# Designing a minibinder for a Thermococcus CpXC protein

Target, a CpXC domain-containing protein from Thermococcus sp. 21S7: MSSSFVECKILSIKVPVKCLKCGNTFEVDAWIADEQTTEIKDMGPEVQRIIEYDGECPKCGNHLYFEIYSWEYPPGFLEEIEIDHKEGIDFT

Starting binder, 65 residues: RIKERSPGERPPLDEITDPKFAGVPYAYAQGDPALRKEALDRLSESEREEFYQLAFTVMLRQRAQ

Backbone model:
């Protein structure tokens, strides 16, 4: 029976992608590479995360990479994302 | 690293139409974190995790355009 501002239990995020080399579409498991408190507000901390994937297309071996920033406020409540970088893929 | 985000436009989530999330996309559209929390607090933990994944996917598609 404790209140916690860190209540998000998401360990990985499924991301549908398309490989730009061969056109294959599939889903990757992206991971949380970083997590930072950006500000303390009335309902708790605002949390920024970097969601990252680094791998290869299962069909053609093309290198696939992305970094996506997310912001949660209050913790556990996704508010916004931004694509910071991507290589070899589009999002579907 | 810490990235500065722009205040402003809230991504629309109205394509999330599953009845178990009724009212949640509307709360996001209002831009008030308290309304968003109130709407999501009515869901189970597993339903909140499901909505998080759906919202991430929708926002990502919108940002990728």

The site lies mostly on the target's strands. It includes a hydrophobic patch (I13, I51, I68, L78, I81), several acids (E46, E79, E80, E82) and a turn running from Y73 to F77. The binder meets it with an N-terminal loop and three helices. All structures and binding outcomes here come from computation, not measurement.

Each trial makes substitutions in the binder and is compared with the parent, the best design so far.

## Helices 2 and 3

What does L40K/E45F do, adding a charge to helix 2 and removing one from helix 3?

The design ranks worse. K40 keeps leucine's contact with target F77 and hydrogen-bonds to the backbone of target P75, but F45 loses the salt bridge to target K9 and finds no steady partner. The cost could come from that loss or from placing a charge beside an aromatic surface.

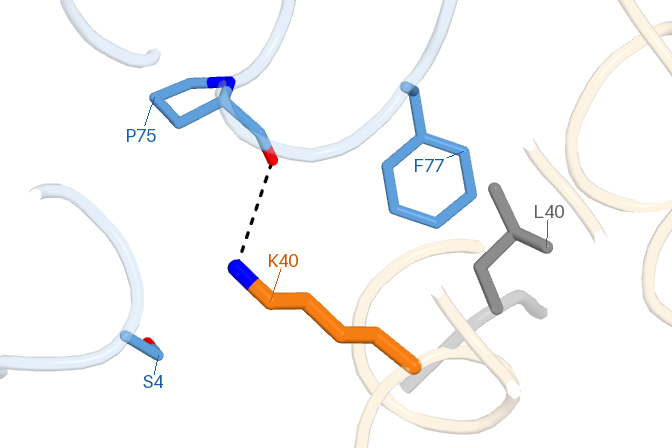
L40K near target P75 and F77, with the old side chain gray, the new one orange and target residues blue. In every panel, a dashed line is a polar contact in that particular model; the text goes by what most predictions agree on, which may be fewer bonds.

How does D41N/Y52L, in the same two helices, compare with the parent?

Computed binding goes down. Position 41 has no steady target contact in either form, so suspicion falls on 52. Tyrosine lies against target I10, E72 and L78 and hydrogen-bonds to E72. Leucine, lacking the ring and hydroxyl, touches only target F5 and L78.

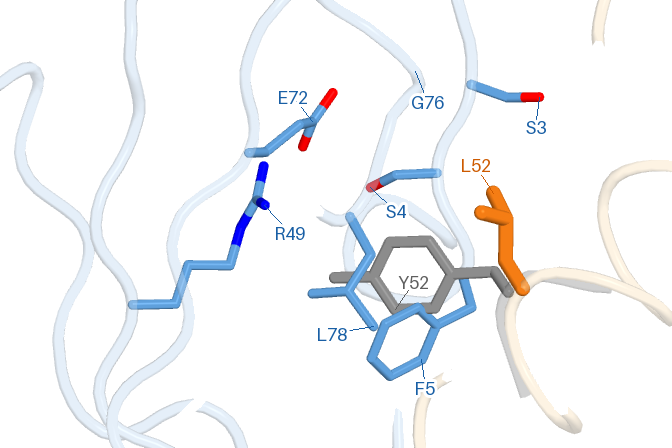
Y52L with target F5, E72 and L78.

What follows from F56W/R63M in helix 3?

This pair ranks worse. W56 meets the same hydrophobic patch as phenylalanine, though its bulk may disturb its neighbours, since binder E49, Q53 and M59 lose contacts. M63 touches target I81 and E82 but gives up arginine's salt bridge to E80 and hydrogen bond to the I81 backbone. Either substitution could be responsible.

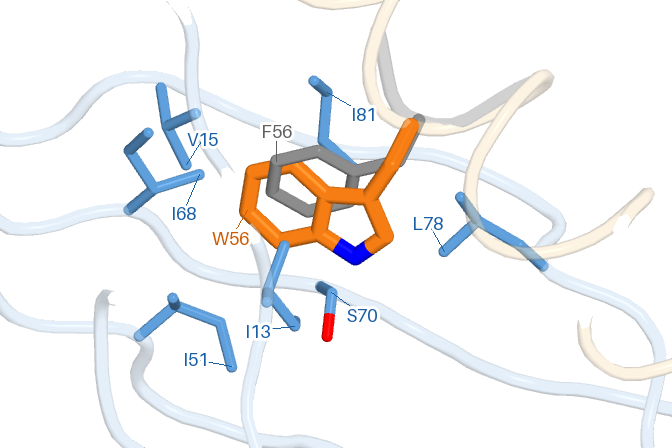
F56W among target I13, I51, I68, L78 and I81.

And if K37F/R63W puts an aromatic ring in each of these helices?

The ranking is about the same. F37 rests on target M43 and P74, as lysine does. W63 loses the bridge to target E80 but keeps the hydrogen bond to the I81 backbone and lies along I81 to I83. That bridge appears replaceable, at least in this pairing.

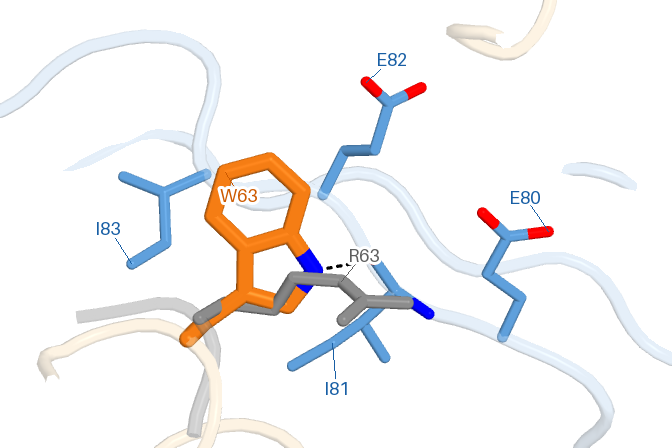
R63W beside target E80 to I83.

Where does E45D/L60E, in helix 3, leave the design?

It ranks worse than the parent. The shorter D45 no longer pairs with target K9. E60 loses leucine's contacts with target I68 and I81, and its new salt bridge to K86 comes with a like charge nearby, D90. An acid probably suits this hydrophobic spot poorly, although the loss at 45 may contribute.

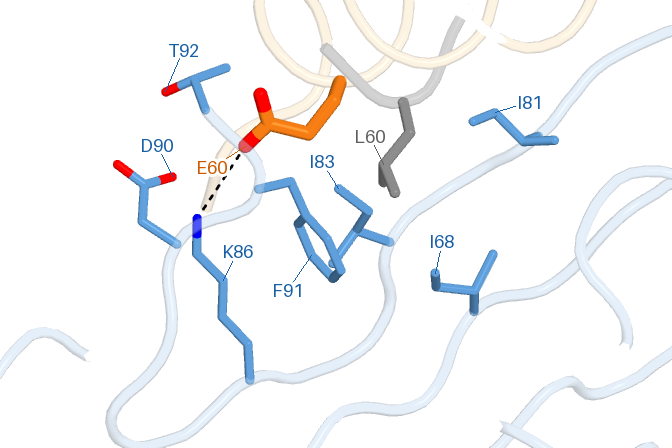
L60E with target I68, I81, I83, K86, D90 and F91.

## The N-terminal loop and helix 3

What is the effect of I2H/Q53V, in the loop and helix 3 respectively?

Computed binding holds about level. Isoleucine's contact with target Q36 dwindles to a graze, and V53 loses glutamine's hydrogen bond to the target K14 backbone. Neither seems essential, though a new backbone hydrogen bond from binder R1 to target Q36 may compensate.

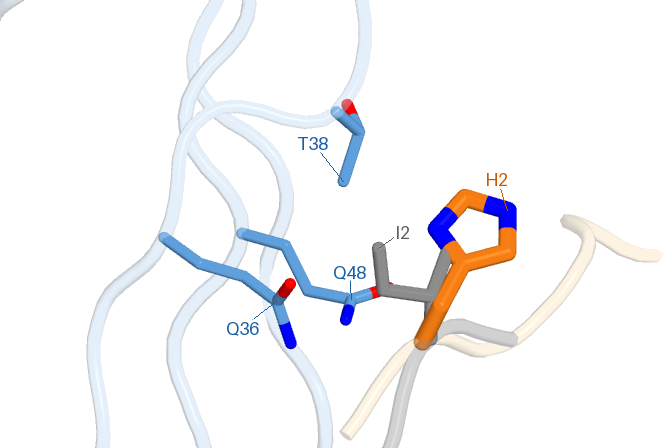
I2H near target Q36, T38 and Q48.

Does shortening side chains with I2G/E49D change the ranking?

Not appreciably. D49 in helix 3 still touches target I10. G2 only brushes the target, and binder R1 loses its hydrogen bonds to target Q48 and Y69, while binder T57 picks up target P16. The tip of the loop seems to contribute little.

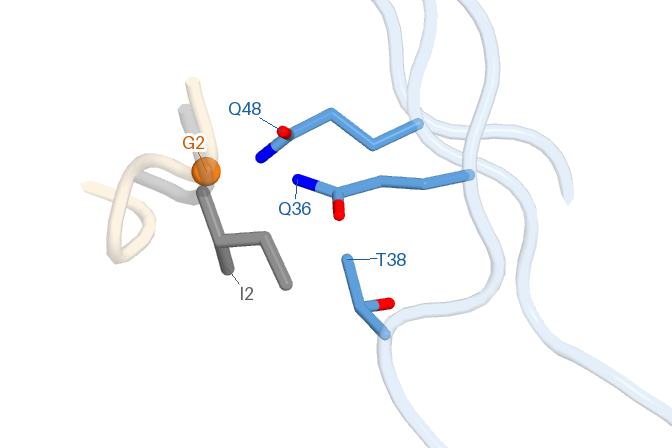
I2G near target Q36, T38 and Q48.

How does E49D/R61Y, entirely within helix 3, fare?

It roughly ties with the parent. D49 again keeps target I10. Y61 drops arginine's hydrogen bond to the backbone of target T92 and makes no lasting contact, suggesting that this bond to the chain's end is dispensable.

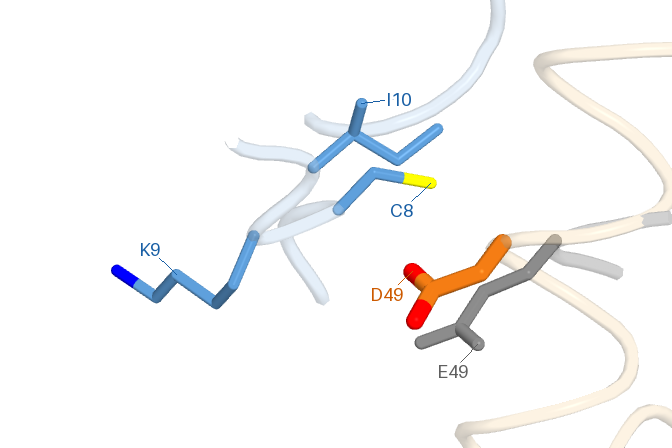
E49D beside target C8, K9 and I10.

What happens when K3S/R61H replaces two basic residues?

Computed binding is essentially unchanged. K3 stretches over target Y69 and W71 and forms salt bridges with E82 and D84, whereas serine retains only W71. H61 scarcely reaches target T92. The contacts do not explain why so much can be lost without penalty.

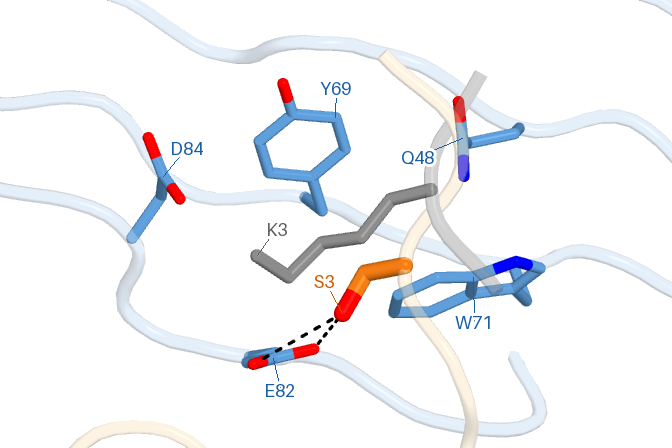
K3S with target Q48, Y69, W71, E82 and D84.

What about P11N/Q53Y, again spanning the loop and helix 3?

The design ranks about the same. Position 11 has only a marginal contact to lose. Y53 trades the hydrogen bond to the target K14 backbone for one to E27 and leans on K14 and P16, while binder E49 and Y52 lose target I10. Gains and losses may cancel.

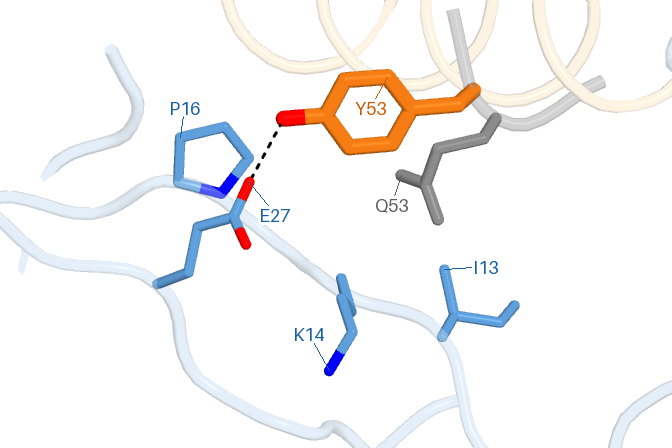
Q53Y near target K14, P16 and E27.

## In and around helices 1 and 2

How does the design respond to A29S/D32S, in helix 1 and the following loop?

Its rank stays about where it was. Neither position has a steady target contact before or after, so the new hydroxyls appear to have nothing on the target to engage.

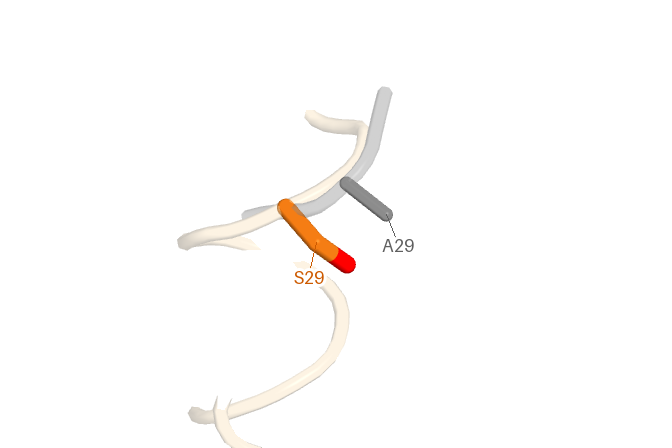
A29S, with no target residue close enough to draw.

What comes of D18E/L40M, in a loop and helix 2?

Computed binding goes up, and this design becomes the parent. Residue 18 makes no steady target contact as either acid. M40 keeps target F77 and adds G76, so a flexible, unbranched side chain may fit this turn more closely. That makes L40M the likelier cause, but it is not tested alone, and other contacts shift too, including a new salt bridge from binder R10 to target E80.

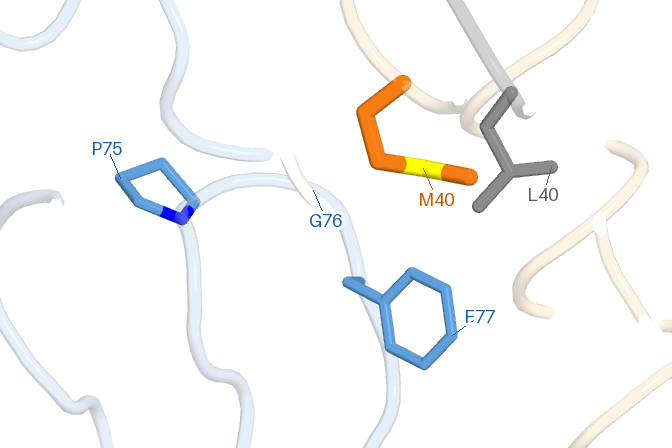
L40M beside target P75, G76 and F77.

## The N-terminal loop and the helical face

On this parent, what does R5H/A34P do in the loop and helix 2?

It ranks worse. R5 forms salt bridges with target E46, E79 and E80. Histidine, shorter and mostly neutral, stays against target W71 but offers only hydrogen bonds to E46 and E80. P34 makes firmer contact with target M43 than alanine does. Lost charge pairing is a plausible cause, though proline also constrains the backbone.

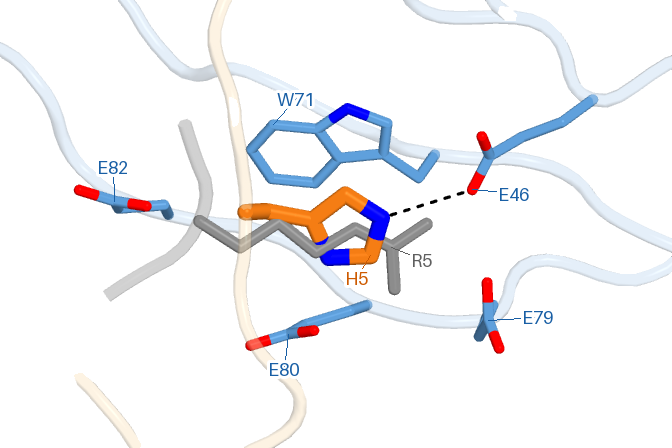
R5H among target E46, W71, E79 and E80.

How do two N-terminal tyrosines, R1Y/I2Y, compare?

They leave computed binding about the same. Position 1 exchanges a backbone hydrogen bond to target Q48 for contact with Y69, and Y2 touches target T38 just as isoleucine does in this parent. The tip again looks tolerant.

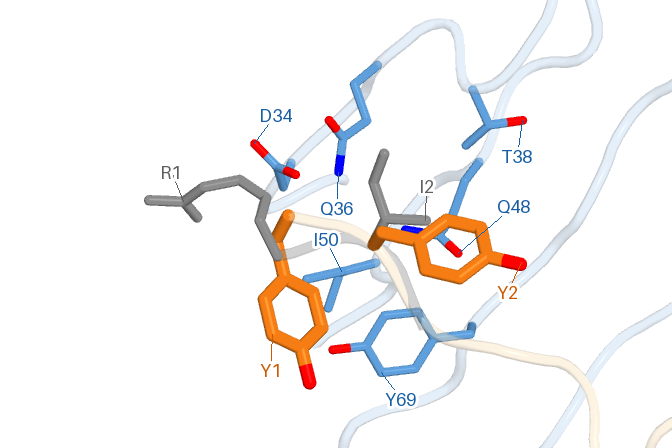
R1Y/I2Y with target Q36, T38, Q48 and Y69.

What is the result of P33I/R61H, in helices 2 and 3?

Computed binding falls. Yet I33 adds target M43 and P74 to proline's contact with Y73, and H61 hydrogen-bonds to the target T92 backbone. These gains do not explain the result. Since R61H is tolerated in an earlier pairing, proline may matter for shaping the start of helix 2. Elsewhere, binder R10 loses its bridge to target E80, and binder V24 leaves target F77.

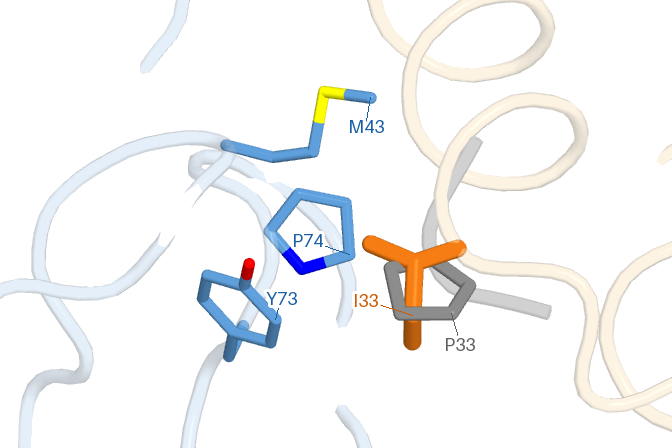
P33I near target M43, Y73 and P74.

Where does S6H/Y52R, in the loop and helix 3, rank?

Worse than the parent. H6 loses serine's hydrogen bonds to target E82. In this parent, Y52 nestles against target I10, I13 and L78 and hydrogen-bonds to R49 and S70. Arginine gives these up for a salt bridge to target E72, close to the positive R49. As with Y52L, the missing ring and hydroxyl may matter, but S6H could share the blame.

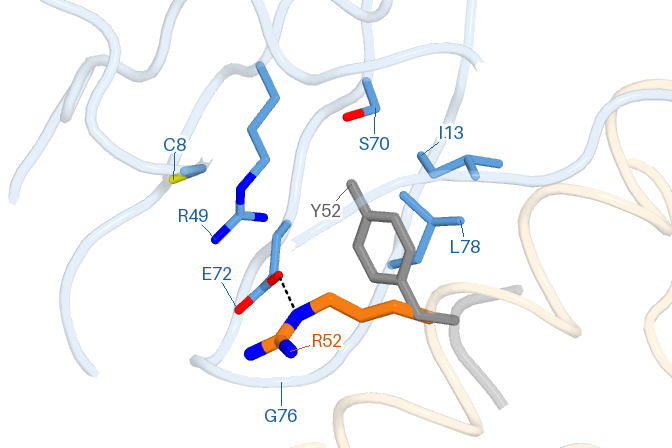
Y52R with target I13, R49, S70, E72 and L78.

## Around the target's turn and nearby acids

What does V24L/K37M bring to helices 1 and 2?

The design ranks better and is carried forward as the parent. The partners stay the same: target F77 for residue 24, and target M43 and P74 for residue 37. Leucine may cover the ring more fully, while methionine offers reach without lysine's charge. Binder Y28 also gains target E79, and binder P33 gains target P74. Neither substitution is isolated, and the level result with K37F/R63W cautions against crediting charge removal alone.

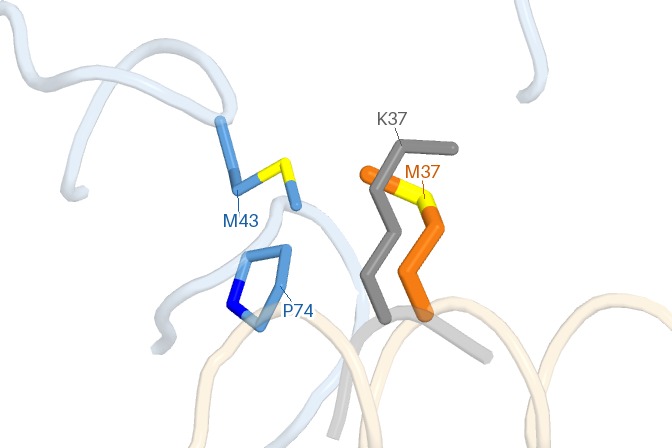
K37M beside target M43 and P74.

How does Y28M/M40L, in those same helices, turn out?

Computed binding goes down. M28 keeps tyrosine's partners, target F77 and E79, and L40 keeps target G76 and F77 while adding V6. Touching G76 is therefore not unique to methionine, and the local contacts leave the drop unexplained. The binder may sit differently, since its R36 loses a hydrogen bond to the target Y73 backbone and its P33 leaves target P74.

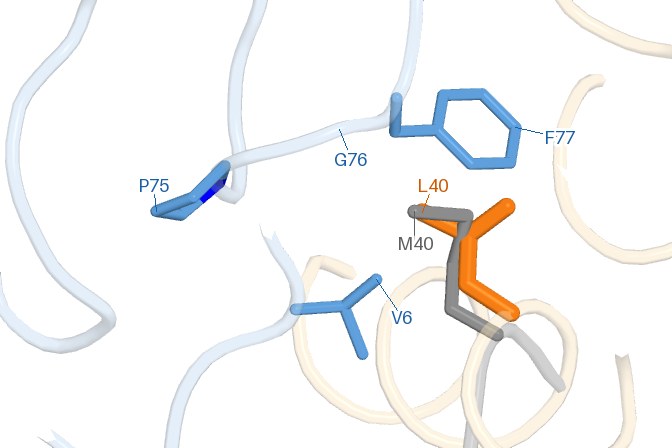
M40L with target V6, G76 and F77.

What happens with R5P/Y28A, in the loop and helix 1?

The pair ranks worse. P5 still touches target W71 but cannot form arginine's salt bridges to E46, E79 and E80. A28 keeps target F77 and loses E79. Together with R5H, this suggests a need for positive charge at 5, although removing the ring at 28 may also cost something.

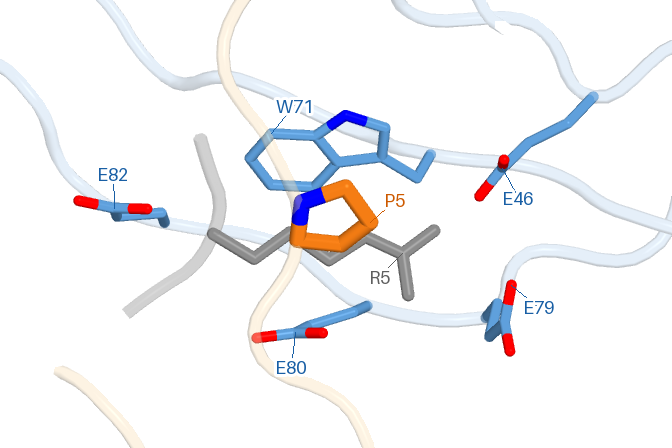
R5P among target E46, W71, E79 and E80.

## The whole interface

The best design carries D18E/V24L/K37M/L40M. It ranks far better than the start, and its interface is predicted with confidence.

Final binder: RIKERSPGERPPLDEITEPKFAGLPYAYAQGDPALRMEAMDRLSESEREEFYQLAFTVMLRQRAQ

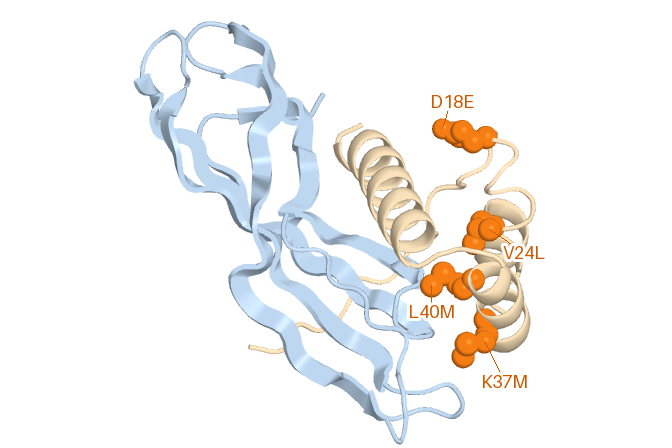
The final complex, with the target pale blue, the binder pale orange and side chains that differ from the start as orange spheres.

The predictions favor a hydrophobic face on helix 3, with binder F56, M59 and L60 covering the target's strands around I68, L78 and I81. Beside them, binder Y52 supplies both an aromatic ring and a hydroxyl for a mixed polar and nonpolar surface. Around the target's turn, they favor binder L24, M37 and M40, with Y28 and P33 retained. Against the target's acids, they favor arginine at binder position 5 and a small hydrogen-bonding serine at 6. Binder positions 1 to 3, 49, 53 and 61 appear more forgiving.

Because substitutions come in pairs, the warnings are inferences. The predictions argue against a charge at binder positions 40, 52 or 60, extra bulk at 56, and replacing R5, Y28, P33, E45 or Y52. Overall, they favor uncharged side chains on this target's hydrophobic surfaces and positive charge where its acids cluster.